# Reading the interface between a minibinder and an acylphosphatase

A phenylalanine sits in a proline-dotted loop near the N-terminus of our target, an acylphosphatase from Alphaproteobacteria. A 91-residue minibinder was modelled against this loop, with one of its strands also pairing with a strand of the target. Every structure and every binding outcome here was computed, not measured.

Target: MSRRVPAFPWTRRSWSSSEPGGSTMSGGRTAVLARITGRVQGVGYRAWTVRRAGAAGLDGWVRNRADGSVEALFAGPAAAVEAMLADCREGPPASLVAEVRTEPGDDPGSTGFGQRATA

Starting binder: QSEKLAEVDLEMEDGKKRRLELVLFKKGLSLGEHPADNPLKLATWKNIRTKEDAQELIDYLKEAIKVQDGEKKEALEKMLKIVEEHKKKLQ

Modelled complex:
Amino acid sequence: MSRRVPAFPWTRRSWSSSEPGGSTMSGGRTAVLARITGRVQGVGYRAWTVRRAGAAGLDGWVRNRADGSVEALFAGPAAAVEAMLADCREGPPASLVAEVRTEPGDDPGSTGFGQRATA
Amino acid sequence: QSEKLAEVDLEMEDGKKRRLELVLFKKGLSLGEHPADNPLKLATWKNIRTKEDAQELIDYLKEAIKVQDGEKKEALEKMLKIVEEHKKKLQ
């Protein structure tokens, strides 16, 4: 019999029902959609993200969400995306990040990294 | 700048195989939970900021330990010890 464990409490929220079959699984380039929660708005998070992602050569965007979270799309070499996501768990000094959740994202179809309007 | 303290691969009730990772970073502990074969896909990283955060993880680890043996049980027990010690430092 398999020895199975229950779902972790905060991962029990359903992920998007359709799993994108996107290019994020291939070799060098990936695109990841991140949602960052905690004390992350009004603390310079978006400006910090633009600076860090831009310096890493990543494409994509960052924006505030109405629910208080920050949302970002990072596209580029998988190692650079992974490093950027690790930075996001820490955030800028004034932030208190509670959670970073990721799912496969669609390539933005553009170069460069900037802010988008609050959604 | 982060240090992996412990990890374990578990089979979830839905049959999916997930990795738990406990990591020390500048602001404390973080728990990652993601597919074992792709840490960027469908991942959740929870920073353990409060005693309540720590206790929630402790309760989960104790339940998981009940159904595991061997190396998986040992890894979970290591995680439990680390989180219990970390909890003492939280407000």

Each mutant was built from the baseline, the best design up to that point, and compared with it.

## 1. E11Q/Y60L

Binder E11 formed a salt bridge with target R4, while binder Y60 lay against target P6 and F8 and hydrogen-bonded to the P6 backbone. With these substitutions, the complex was predicted to form less readily.

Both polar links disappeared, although L60 touched target F8, P9 and W10. Losing the aromatic ring may have mattered, but the pair did not isolate it. The baseline stayed.

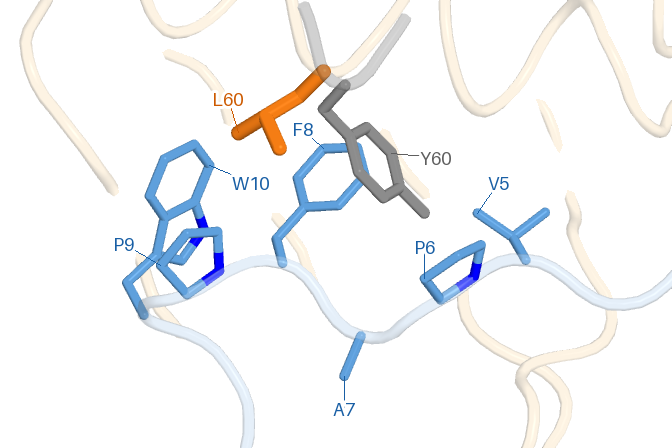
Y60L beside target P6, F8 and W10, with the old side chain gray, the new one orange and target residues blue. Each close-up shows one of several predicted models, with close polar atoms joined by dashes; only those that persist from model to model count as bonds in the text.

## 2. L42V/E56K

Binder L42, on the pairing strand, touched target W15 and E103 and bonded to the T102 backbone. E56, on the binder's helix, rested against target P9 and W10. The substitutions made the predicted interaction stronger, and both were carried forward.

V42 only grazed the target, and K56 kept the same partners, so the contacts did not explain the gain.

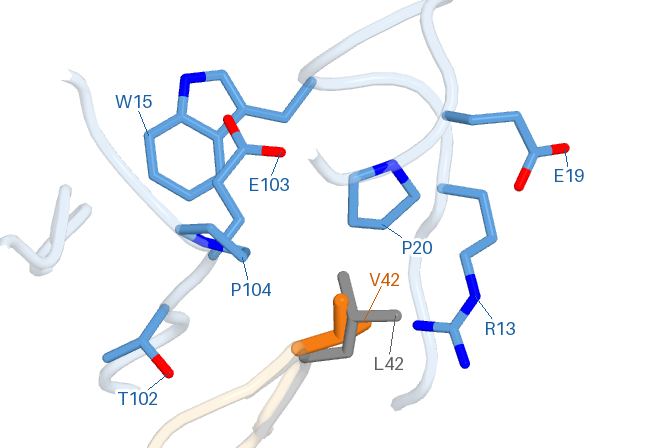
L42V near target W15, T102 and E103.

## 3. F25V/L31I/D53V

Binder F25 touched target E90, binder L31 met target F8, and D53 on the binder's helix brushed target W10. This mutant was predicted to bind more avidly and became the baseline.

I31 stayed on F8, and V53 settled against W10. V25 largely withdrew from E90, which gained a salt bridge with binder K27. Replacing a carboxylate with a nonpolar group beside the tryptophan plausibly helped, though any of the three could have contributed.

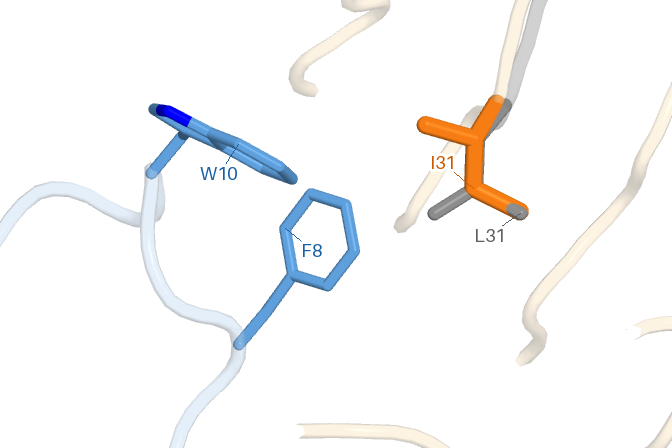
L31I beside target F8 and W10.

## 4. L40R/K46R/N47T

Binder L40 sat against target A78 and E82, binder K46 formed a salt bridge with target E99, and binder N47 hydrogen-bonded to the target backbone at R89 and V97. The mutant was a far weaker binder in the predictions and was dropped.

R40 gained a salt bridge with E82 and R46 kept the one with E99, but T47 lost the bond to R89. Threonine may lack asparagine's reach, or arginine may suit the partly nonpolar patch around binder position 40 poorly.

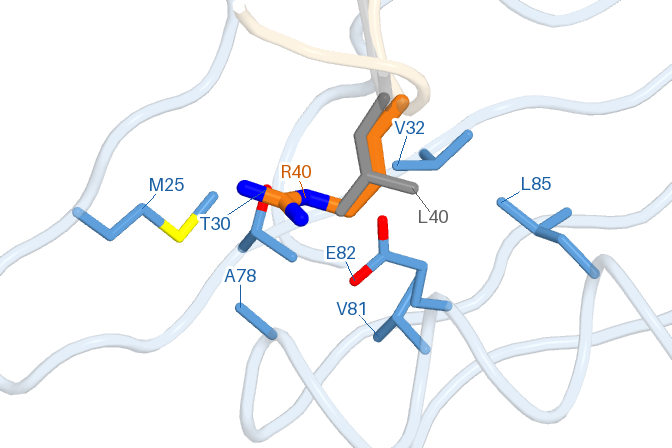
L40R among target V32, A78 and E82.

## 5. E33S/A64L

Binder E33 touched target F8 from a strand, and binder A64 touched target V5 from the helix. The substitutions appeared to have no effect on predicted binding and were not kept.

S33 still met F8, while the larger L64 also reached target P6, without evident benefit.

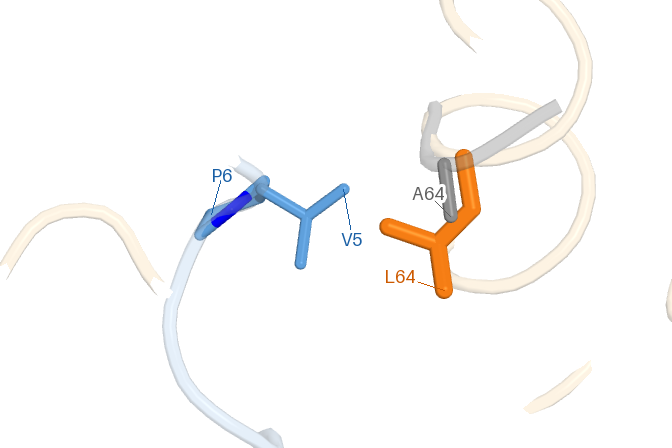
A64L next to target V5 and P6.

## 6. V25F/V42G

Binder V25 skimmed target E90, and binder V42 made only glancing contact around target T102 to P104. With both replaced, the complex was expected to form more readily, making this the new baseline.

The restored F25 leaned on E90, although binder K27 lost its salt bridge there. G42 recovered the backbone hydrogen bond with T102. Position 42 had now shrunk in two improved mutants, suggesting that little side chain is wanted there, though neither change was tested alone.

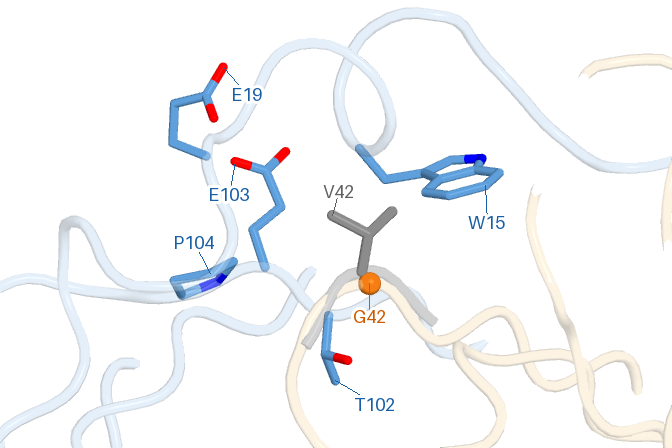
V42G alongside target T102, E103 and P104.

## 7. E33H/D69E

Binder E33 contacted target F8, and D69, in a binder loop, formed a salt bridge with target R3. The substitutions made the modelled interaction neither stronger nor weaker, so the baseline stood.

H33 kept the F8 contact and E69 the salt bridge, so each probably did its predecessor's job.

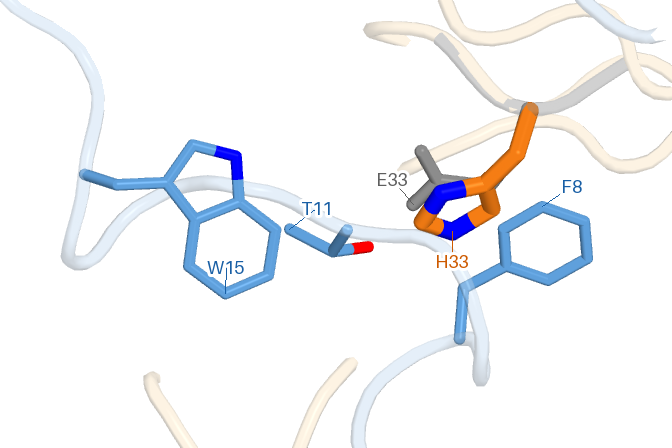
E33H near target F8, T11 and W15.

## 8. P39G/A43T

Binder P39 grazed target E82, while binder A43 paired with the backbone of target T102. This mutant was predicted to bind about as well as the baseline and was set aside.

G39 made no lasting contact. T43 added a side-chain hydrogen bond to T102, perhaps worth little because such bonds compete with water.

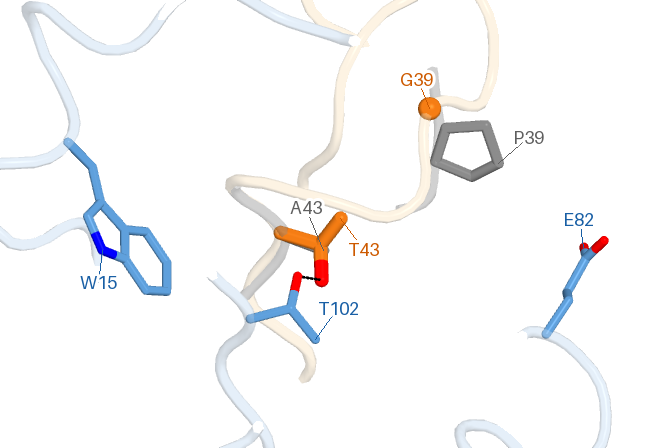
A43T and P39G with target W15, E82 and T102.

## 9. L40F/G42P

Binder L40 touched target A78 and E82, and binder G42 bonded to the backbone of target T102. The mutant was computed to be the weaker binder and was discarded.

F40 spread onto target T30, V32 and L85, while P42, lacking an amide hydrogen, lost the backbone bond. Valine had lost it too in an improved mutant, so proline's rigidity or phenylalanine's bulk may be the better explanation.

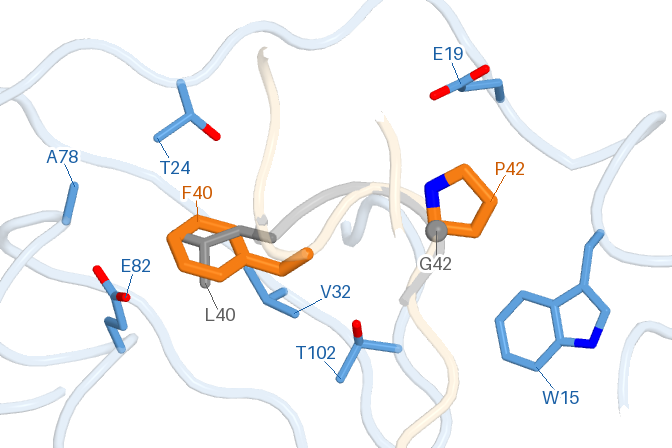
L40F and G42P among target V32, E82 and T102.

## 10. M12Y/S30A

M12, on the binder's first strand, rested on target V5, and binder S30 scarcely reached target R89. The pair appeared to impair predicted binding and was not retained.

Y12 added contact with target F8, A30 had no steady partner, and binder G42 lost its backbone bond. The tyrosine may have crowded the target loop, though the contacts left the cause unclear.

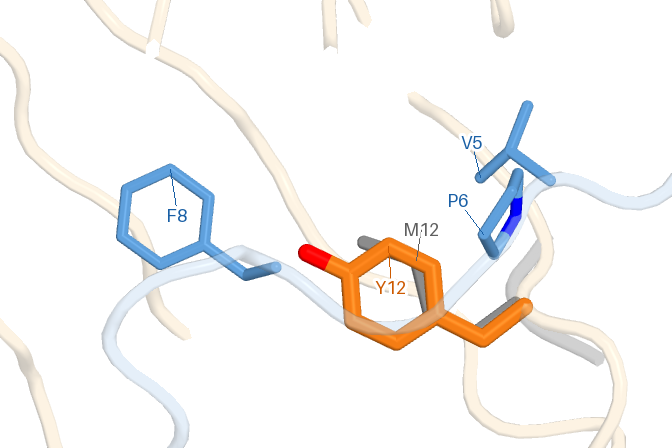
M12Y beside target V5, P6 and F8.

## 11. L20R/I31K

Binder L20 and I31, both on strands, pressed against target F8. With these substitutions, the complex was predicted to form far less readily, and the baseline was unchanged.

The mutant could not be placed reliably on the target, so its contacts were unknown. Putting two positive charges into the phenylalanine's nonpolar seat probably spoiled it, and may also have disturbed the binder's fold.

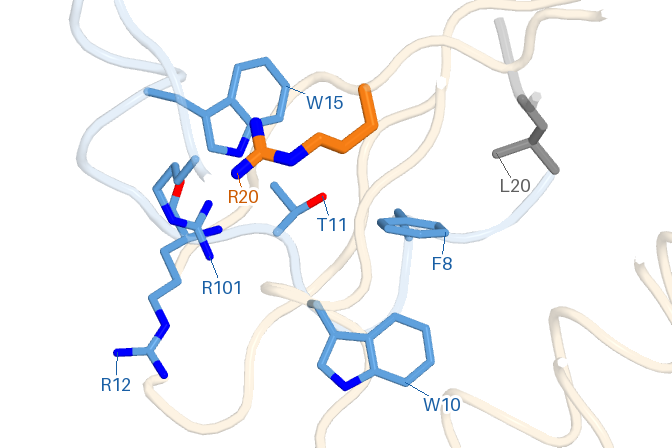
L20R near target F8, W10 and R12, with the mutant laid onto the baseline's pose.

## 12. M12G/Q68A

Binder M12 touched target V5, and binder Q68 hydrogen-bonded to the backbone of target R3. Trimming both left the computed interaction about as strong as before, and neither change was adopted.

G12 kept only faint contact and A68 nothing steady, while binder V67 now met V5. Both original side chains seemed dispensable.

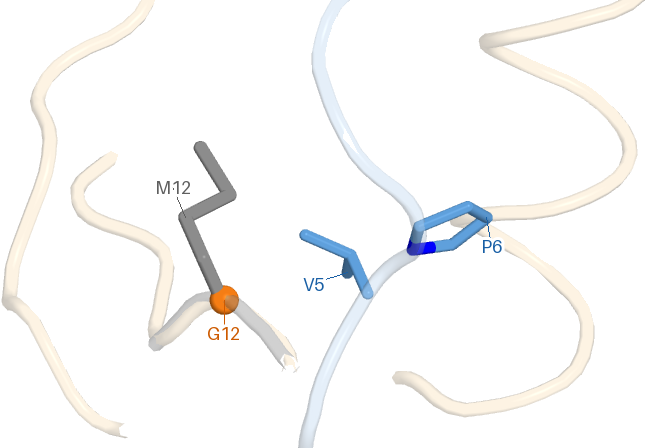
M12G next to target V5 and P6.

## 13. A43S/Y60W/D69E

Binder A43 paired with target T102, binder Y60 lay along target P6 to P9, and binder D69 formed a salt bridge with target R3. The mutant was expected to bind about as avidly as the baseline, which stayed in place.

S43 added a hydrogen bond to T102, and E69 lost the salt bridge. W60 bonded to the target backbone at P6 and A7, suggesting that another aromatic hydrogen-bond donor can stand in for tyrosine, although gains and losses may have cancelled.

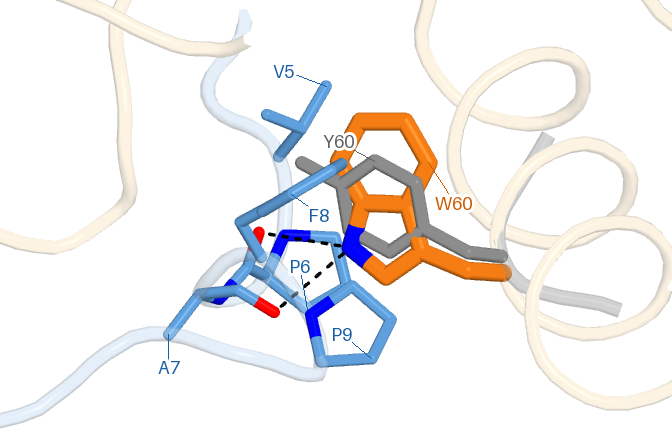
Y60W along target V5 to P9.

## 14. E11D/R49I

Binder E11 formed a salt bridge with target R4, and R49, in a binder loop, touched target L96. The mutant was predicted to be neither stronger nor weaker as a binder and was left behind.

D11 lost the salt bridge but kept its backbone bond to target V5, and I49 added contact with target A98. The charge pair was probably not essential.

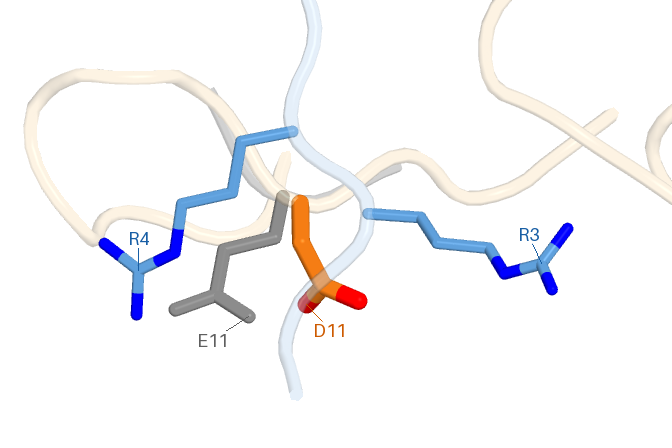
E11D near target R3 and R4.

## 15. M12Y/W45Q/Y60W

Binder M12 and Y60 lined the target's N-terminal loop, while W45, on the pairing strand, lay against target R89. Together the substitutions appeared to impair modelled binding, and they were rejected.

Q45 kept the backbone pairing and hydrogen-bonded to R89, and Y12 again reached target F8. Since W60 had been tolerated in mutant 13, suspicion fell on Y12, shared with mutant 10, or on losing tryptophan's broad face against the arginine.

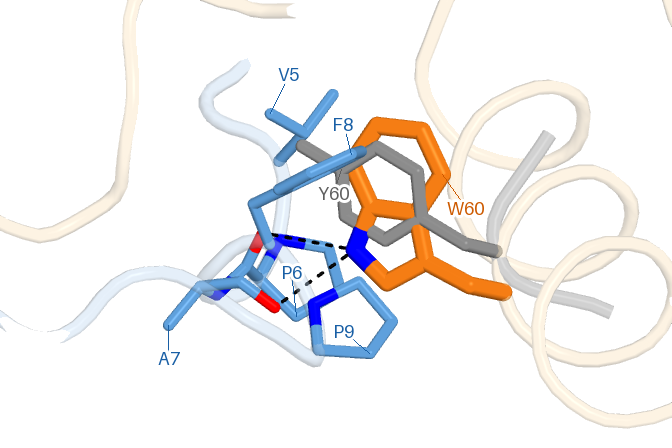
Y60W beside target P6, A7 and F8.

## 16. L10A/E13K

Binder L10 touched target V5, and binder E13 used its backbone to hydrogen-bond with target R4 and V5. After the substitutions, the complex was predicted to form about as readily, so the baseline held.

A10 still reached V5, and K13 kept those bonds, probably because main-chain links depend little on side-chain charge.

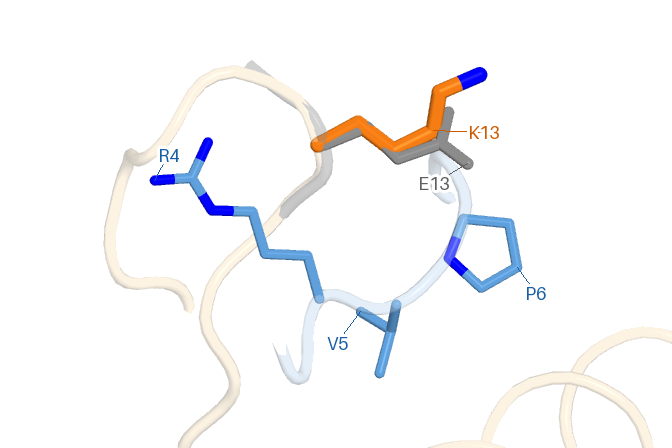
E13K alongside target R4, V5 and P6.

## What this target wants from a binder

The best design was mutant 6, predicted to bind far better than the start. It carried L31I/L42G/D53V/E56K, with position 25 back at phenylalanine.

Final binder: QSEKLAEVDLEMEDGKKRRLELVLFKKGLSIGEHPADNPLKGATWKNIRTKEVAQKLIDYLKEAIKVQDGEKKEALEKMLKIVEEHKKKLQ

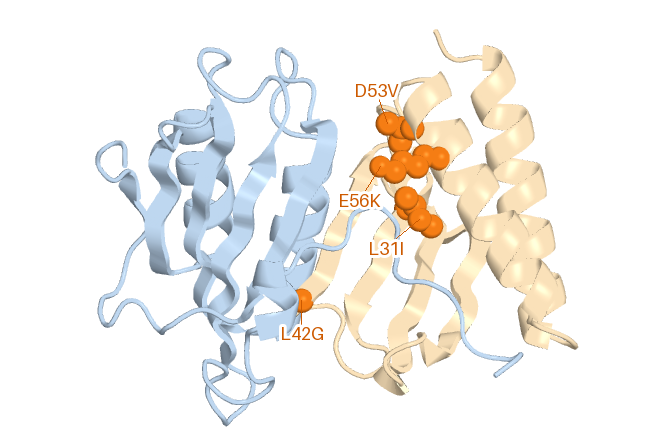
The final complex, with the target pale blue, the binder pale orange and side chains that differ from the start as orange spheres.

Substitutions always came in groups, so preferences at single positions remain inferences. At the target's N-terminal loop, the predictions favored nonpolar side chains at binder positions 20 and 31 against target F8, and valine at binder position 53 against target W10. They also favored an aromatic hydrogen-bond donor at binder position 60.

Along target A98 to T102, they favored backbone pairing by binder residues 42 to 47, with glycine at 42, tryptophan at 45, asparagine at 47 and leucine nearby at 40.

The predictions argued most strongly against charges at binder positions 20 and 31 and against L40R/K46R/N47T. Mutants with tyrosine at 12, proline at 42 or leucine at 60 also fared worse. The outlying salt bridges to target R3 and R4 looked optional, and extra contacts alone did not ensure better predicted binding.